Side-chain changes in a minibinder against a VOC domain-containing protein

The target was a VOC domain-containing protein, and the sequence used may represent a single domain of it. Its binding site consisted of an exposed strand, the adjoining loops and one face of a neighbouring helix.

Target sequence: MAAPRSLFHLAYHVRDLNVSRQFYKSVLGCREGRSTDTWVDFDFFGHQISLHLGEPFKTTNTGKVGDHMVPMPHLGVILEYPEWRSLADRLIDAKTEFVMEPQIRFEGQPGEQYTMFFRDPSGNPIEVKGFKDLATVYNA

Starting minibinder, 68 residues: MKVGEYISLNSKYLLKIIDIEKDKKGEEYYVLIEKKKDKNGKPKPQKSSRPYFSKKKNLPELLKELRQ

Computed backbone of the complex, before any changes:
Amino acid sequence: MAAPRSLFHLAYHVRDLNVSRQFYKSVLGCREGRSTDTWVDFDFFGHQISLHLGEPFKTTNTGKVGDHMVPMPHLGVILEYPEWRSLADRLIDAKTEFVMEPQIRFEGQPGEQYTMFFRDPSGNPIEVKGFKDLATVYNA
Amino acid sequence: MKVGEYISLNSKYLLKIIDIEKDKKGEEYYVLIEKKKDKNGKPKPQKSSRPYFSKKKNLPELLKELRQ
Repeated sequence: MAAPRSLFHLAYHVRDLNVSRQFYKSVLGCREGRSTDTWVDFDFFGHQISLHLGEPFKTTNTGKVGDHMVPMPHLGVILEYPEWRSLADRLIDAKTEFVMEPQIRFEGQPGEQYTMFFRDPSGNPIEVKGFKDLATVYNA
Repeated sequence: MKVGEYISLNSKYLLKIIDIEKDKKGEEYYVLIEKKKDKNGKPKPQKSSRPYFSKKKNLPELLKELRQ
């Protein structure tokens, strides 16, 4: 019997709902939920994201990840590697502008992970990590 | 070629084969990372690497590009 599980919820602004629908559905593979003229919900890899029309939140490029300075704050998700790998291909095929192109970090070490960092069409910063085994996400 | 094997690119760099994958159409890919050589020509530790996903048949062309 699986334990009960909470879902994460995050809402943020996007500049255009229809442009965002195309990206979140077709590139990210998210299923659309409820909507109005001013917002749309998505099933974001098992969590709920609500996209609202408006001015996106401000970020600064102050997060150090290897040789990259990434936007702070940002949102993200941790996926099993096959899903991460498939998503990476879709993002590349869609000519997505990466903040940090697909990387493997700590190869051959307990903390081995894949990662990539990109922006949605409104500039919202998204990091997606991939692990061969999700039980290892905190290993070092 | 097998996982764990290295290919020398030049005096500064190696490629390491870290995985062999098959896509939904059955096409096989090597997953490779570039590693810097130390003074003895051995791979240096590094925290992050860009992976290359190369179809098995395309590896010779990738090597030609990277050796330039």

All structures and effects on binding described here were computed, and none was measured.

In the starting model, the binder's fourth strand ran alongside the target's exposed strand, with backbone hydrogen bonds from S49 to target I104 and from K47, in the preceding loop, to target F106. P51 rested against target P102 and Q103, and F53 against target R85 on the helix. Salt bridges surrounded this pairing: K16 and K35 with target E107, D19 with target K132, and E21 with target R85.

Each step was made on the best design so far, called the working design, and ranked against it. Residues belong to the binder unless marked as the target's.

1. I33N/S49M ranked far worse than the starting design. I33, on the third strand, had lain against target E107, while S49 took part in the strand pairing. The variant could not be placed reliably on the target, so its contacts were unknown. Asparagine favors strands less than isoleucine does, and methionine may have crowded the paired backbones.

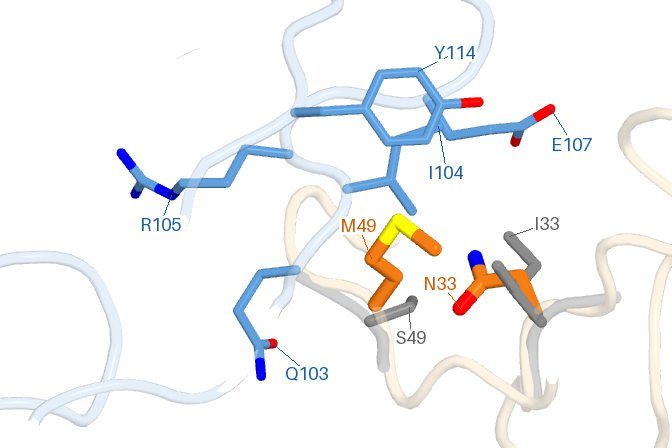
S49M and I33N overlaid on the earlier pose near target Q103, I104 and E107, with old side chains in gray, new ones in orange and target residues in blue. Dashes in these pictures mark polar contacts in a single prediction; some don't hold up in repeat predictions, and the text doesn't count them.

2. D19S/R50M also ranked far worse. D19, on the second strand, had paired with target K132, whereas R50, on the fourth, only grazed target P102 and Q103. No dependable binding geometry emerged. Losing the acidic partner of target K132 was a plausible cause, although the effect of R50M could not be separated from it.

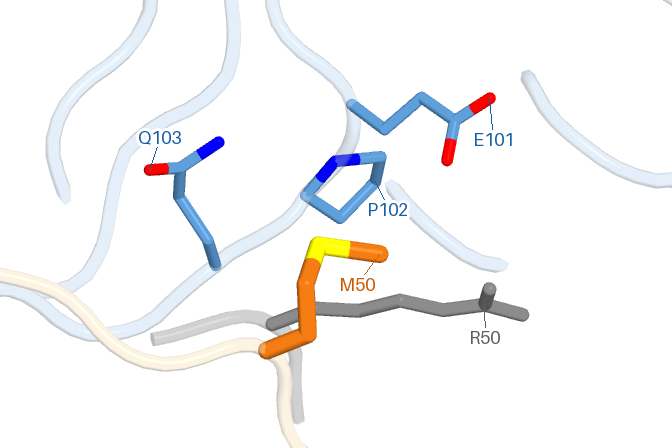
R50M beside target E101, P102 and Q103.

3. With E21M/K35A, the ranking was far worse. E21, on the second strand, had hydrogen-bonded to target Y81 and formed a salt bridge with target R85, while K35, on the third, paired with target E107. Neither methionine nor alanine can supply such charge pairing, which may explain why the binder's placement became uncertain.

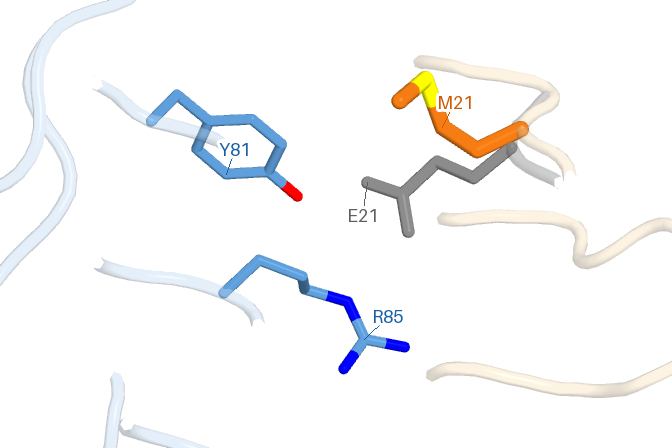
E21M superimposed on the earlier pose, with target Y81 and R85.

4. K47R/P51F ranked worse. K47 had met target F106 through both packing and a backbone hydrogen bond, and P51 had sat against target P102 and Q103. The new complex was too uncertain to read. A rigid phenyl ring may have fitted poorly at position 51, but the arginine could also have contributed.

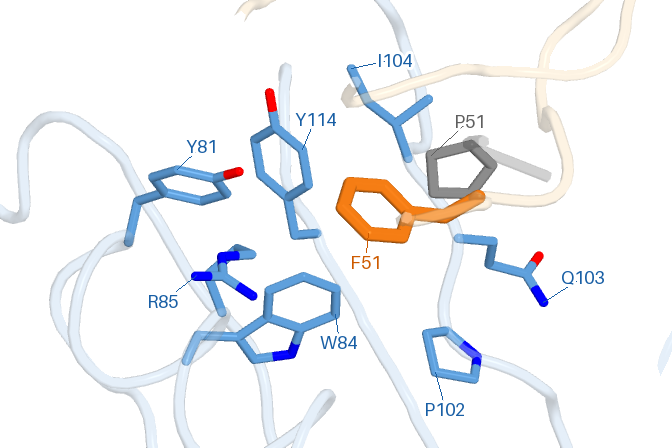
P51F among target W84, P102, Q103, I104 and Y114.

5. The pair I33V/F53M ranked far worse. I33 had contacted target E107, and the ring of F53 had lain on target R85. Both replacements were hydrophobic, yet no trustworthy arrangement was found. This suggested that size or shape mattered at one or both positions: an aromatic ring offers arginine a flat face that methionine lacks.

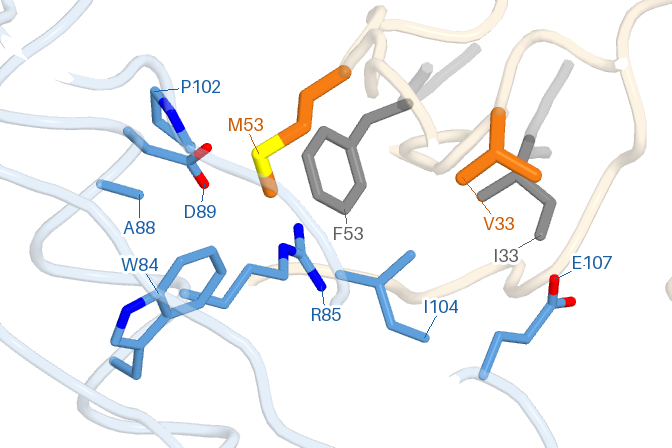
F53M and I33V with target W84, R85, I104 and E107.

6. S8D/Y29W left the ranking about the same and was not kept. Position 8, on the first strand, had no consistent contact with the target as either serine or aspartate. Position 29, on the third, only brushed target R85 with either ring. The outcome fitted their peripheral locations.

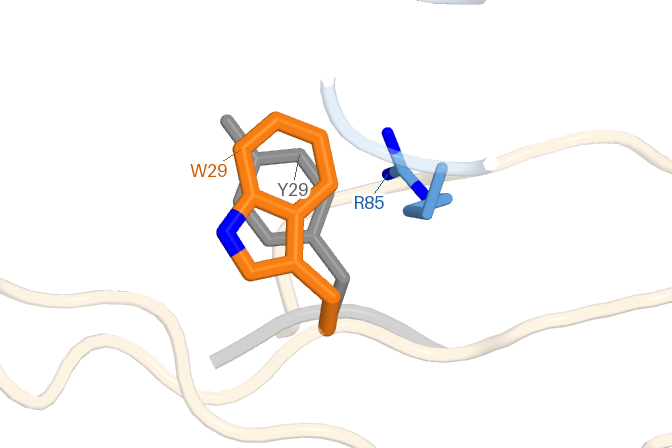
Y29W near target R85.

7. K16R/F53K gave a far worse ranking. K16, on the second strand, had formed a salt bridge with target E107, and F53 had covered target R85. The variant had no well-defined position on the target. Arginine preserved the charge at 16, so suspicion fell more naturally on exchanging a ring for a positive charge beside target R85, though the changes were not tested apart.

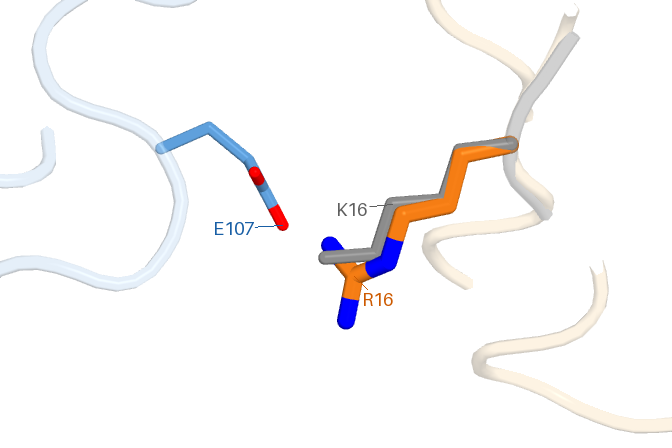
K16R overlaid on the earlier pose, beside target E107.

8. After I18S/K47T the design ranked about the same, and the starting sequence remained the working design. S18, on the second strand, kept only a trace of the contact that I18 had made with target E107. T47 preserved both the packing and the backbone bond with target F106, suggesting that neither required lysine. New contacts of I33 with target I104 and of P51 with target Y114 may have offset the loss at 18.

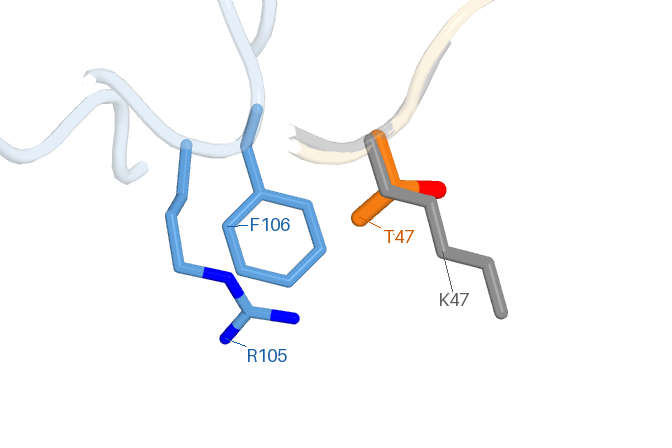
K47T beside target R105 and F106.

9. Y29W/E34K ranked better and became the working design. W29, like the tyrosine before it, only skimmed target R85, and position 34 on the third strand made no lasting target contact with either charge. Elsewhere, I18 gained packing against target I104. These contacts did not readily explain the improvement. Y29W had brought no gain alongside S8D in step 6, which hinted at a role for E34K without isolating it.

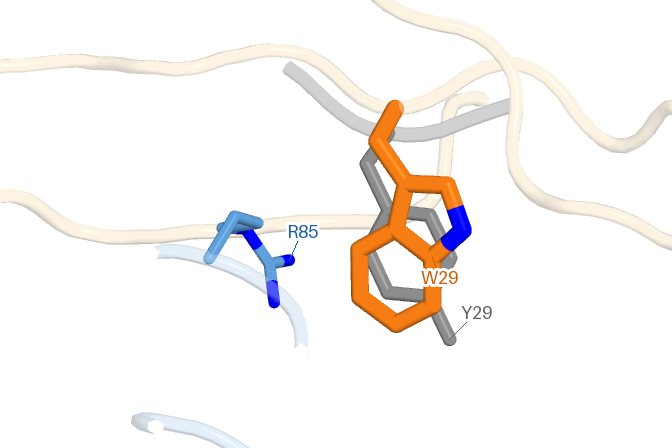
Y29W shown with target R85.

10. K47Y/S49R ranked far worse than the new working design. The original residues had made backbone hydrogen bonds to target F106 and I104, and the variant lacked a reliable placement. Such bonds need no particular side chain, but they do need the strands to approach closely, which these bulkier residues may have prevented.

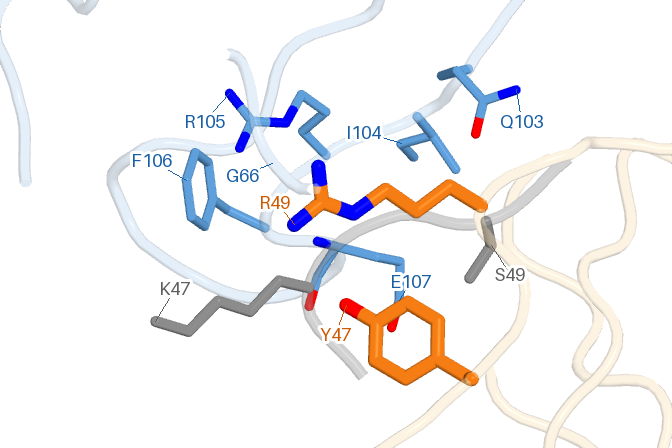
K47Y and S49R superimposed on the earlier pose, along target Q103 to E107.

11. The changes K16N/I18M ranked far worse. K16 had lain against target E107 and paired with its charge, while I18 contacted target I104 and E107. The model gave no firm picture of the new contacts. Short, neutral asparagine could not reproduce the salt bridge, and methionine gave up the beta branching that suits a strand, so either might have been responsible.

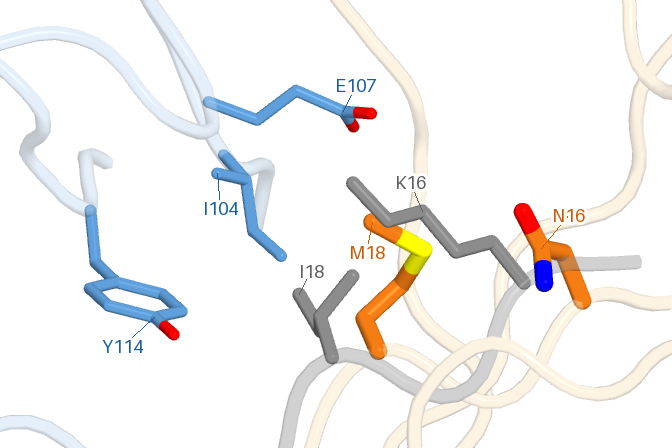
I18M and K16N near target I104, E107 and Y114.

12. I33F/S49D likewise ranked far worse. I33 had touched target E107 and S49 had bonded to the backbone of target I104, but the variant's binding mode was unresolved. Aspartate is a poor strand former and is costly to shield from water, while phenylalanine may have been too large at 33.

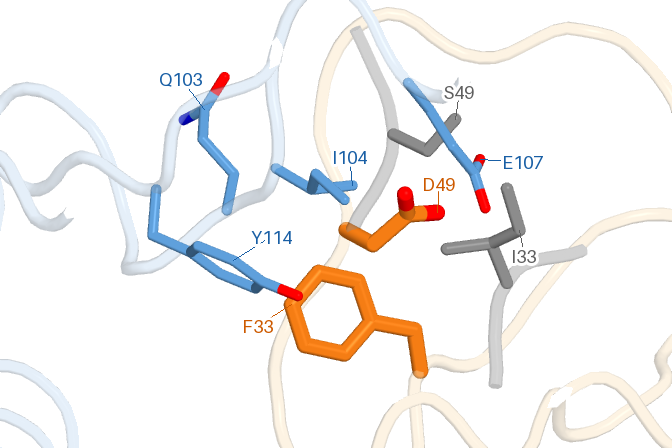
S49D and I33F with target Q103, I104, E107 and Y114.

13. K16R/P51L ranked far better and was carried forward. R16 kept the salt bridge to target E107, though not the lysine's packing. Where proline had touched only target P102 and Q103, L51 also reached target W84, I104 and Y114, and it made a backbone hydrogen bond to target P102. Proline has no amide hydrogen to donate, so leucine could plausibly extend the strand pairing while filling a hydrophobic patch. Nearby, R50 gained packing against target E101 and a backbone hydrogen bond to target Q103, and F53 reached target W84. I18 drew away from target I104 and E107, and I33 from target E107. The contacts pointed to P51L as the likelier source of the gain, but a contribution from K16R could not be excluded.

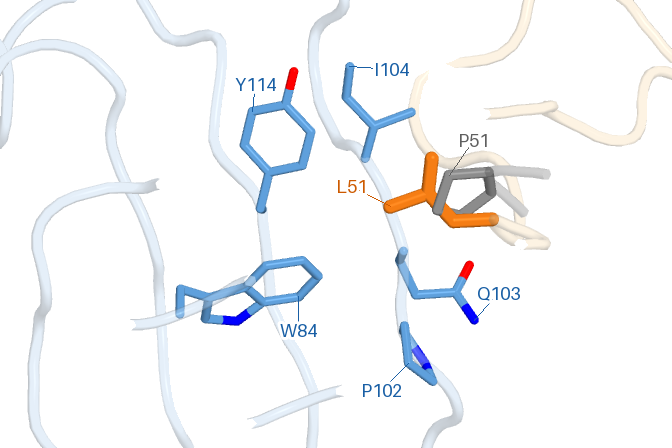
P51L among target W84, P102, Q103, I104 and Y114.

14. Made on this working design, I18V/K34L ranked worse. I18 had only faint contact with target I104 and E107, V18 retained just the latter, and position 34 still had no steady partner. Farther off, K47 lost its packing against target F106 and R50 its backbone bond to target Q103. The cost therefore seemed indirect, perhaps arising from a shift in the binder's sheet.

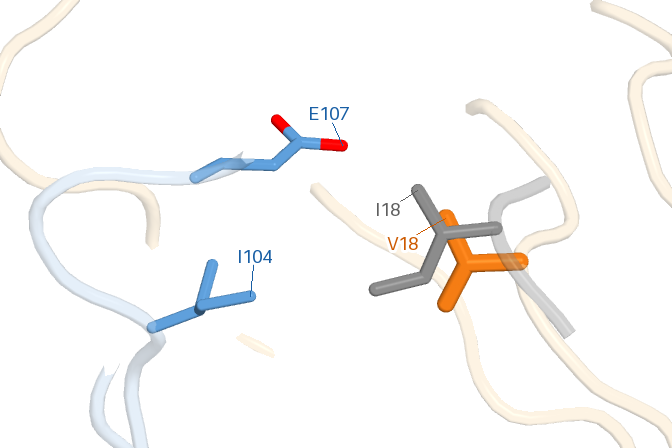
I18V near target I104 and E107.

15. D19L/S49A also ranked worse. L19 lay against target Y81 and K132 but could not form the aspartate's salt bridge with that lysine. A49 kept the backbone bond to target I104. As in step 2, the outcome was consistent with a preference for negative charge at 19, although losing the serine hydroxyl may have mattered too.

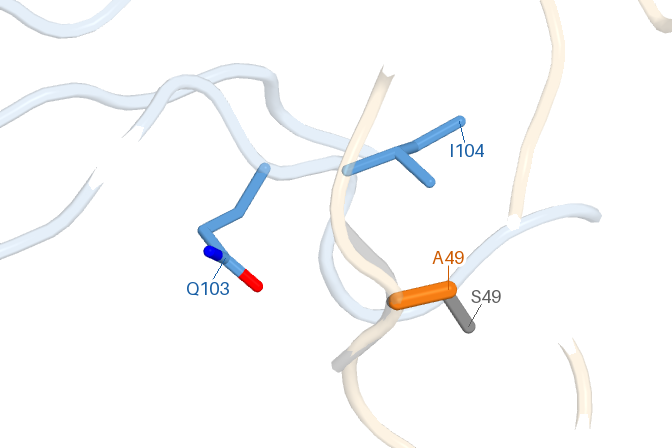
S49A beside target Q103 and I104.

16. The ranking was far worse with I33V/F53K. Position 33 remained at the fringe of target I104 and E107. F53 had nestled among target W84, R85, I92 and P102; of these, K53 kept only target R85, bringing like charges together, and E21 lost its packing against target Y81. New salt bridges from K53 to target D89 and from K35 to target E107 apparently could not make up for the lost hydrophobic contact.

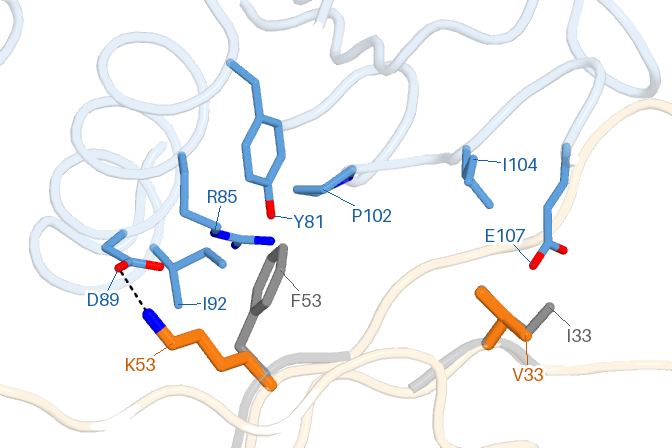
F53K and I33V with target R85, D89, I92, P102, I104 and E107.

17. R16Q/F53L ranked far worse. Q16 lost the salt bridge to target E107 and found no stable substitute, while L53 touched only target R85. E21 lost packing against target Y81, L51 against target I104, and R50 no longer bonded to target Q103. Contacts gained by I33 with target I104 and by K35 with target E107 did not rescue the design. Leucine, like methionine earlier, seemed a poor substitute for the ring, but the missing charge at 16 confounded the comparison.

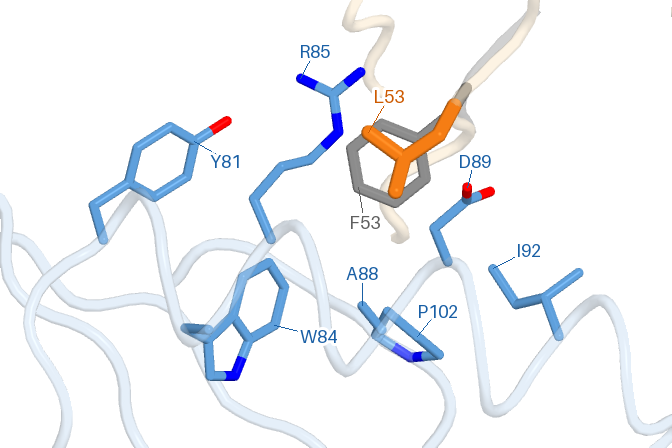
F53L near target W84, R85, I92 and P102.

18. I18L/E21L produced a far worse ranking. Position 18 stayed marginal, with leucine just brushing target I104, E107 and Y114. L21 still leaned on target R85 but lost the salt bridge to it, along with the hydrogen bond and packing to target Y81. R50 also lost its bond to target Q103, although I33 gained contact with target I104 and K35 paired with target E107. Together with step 3, this suggested that the target helix favored a carboxylate at 21 over a nonpolar group of similar size.

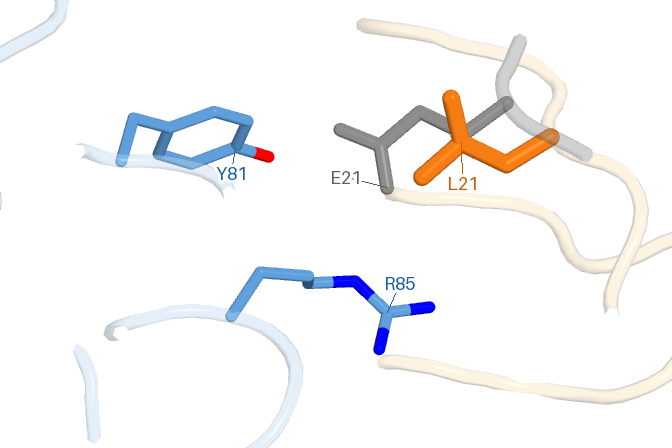
E21L beside target Y81 and R85.

19. K47R/F53R ranked worse. R47 reproduced the lysine's contacts with target F106, and I33 gained packing against target I104. R53 formed a salt bridge with target D89, but lay against the like-charged target R85 and gave up the ring's contacts with target W84, I92 and P102. As with lysine at 53, an ion pair appeared to be a poor exchange for aromatic packing.

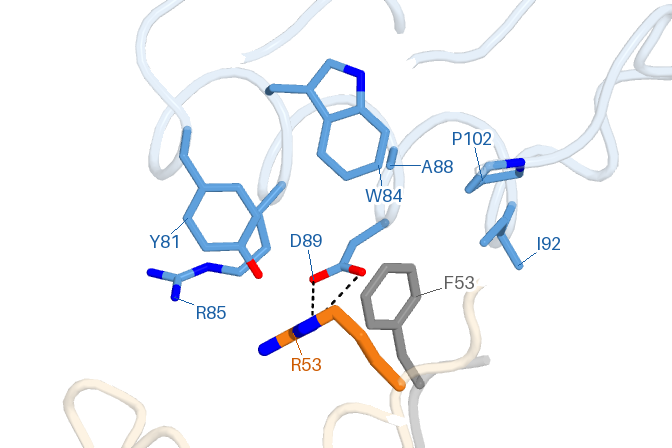
F53R among target W84, R85, D89, I92 and P102.

The best design overall came from step 13. It carried K16R/Y29W/E34K/P51L, ranked far better than the start and had a confidently predicted interface.

Final sequence: MKVGEYISLNSKYLLRIIDIEKDKKGEEWYVLIKKKKDKNGKPKPQKSSRLYFSKKKNLPELLKELRQ

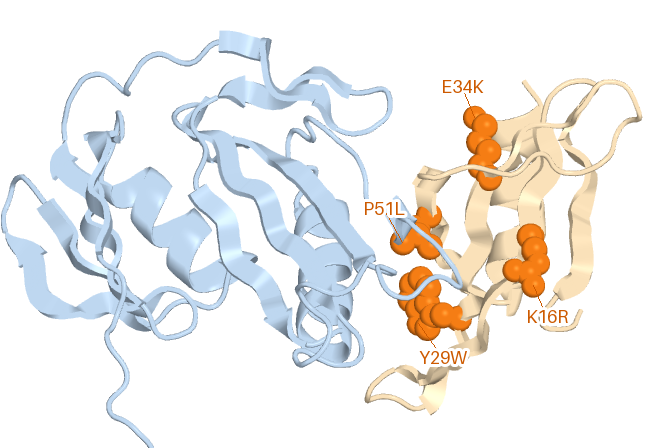
The whole final complex, with the target in pale blue, the binder in pale orange and side chains that differ from the start as orange spheres.

For this target, the predictions favored a binder strand paired with the target's backbone, through hydrogen bonds from positions 47, 49 and 51 to target F106, I104 and P102. S48 and R50 supported the pairing by bonding to target Q103. Leucine was favored at 51, where it offered a backbone amide and a side chain that reached target W84, I104 and Y114. Phenylalanine was favored at 53, between target W84, R85, I92 and P102. Around this centre, the preferred designs matched the target's charges, with a basic residue at 16 for target E107, aspartate at 19 for target K132, and glutamate at 21 for target Y81 and R85. Threonine at 47 and serine at 18 were tolerated together, while W29 and K34 were retained without a clear role at the interface.

The predictions disfavored designs with bulky or charged residues in place of S49, aliphatic or positive residues in place of F53, or neutral residues at 16, 19 or 21. Because the changes came in pairs, each of these preferences was an inference, best supported where different replacements at one position pointed the same way.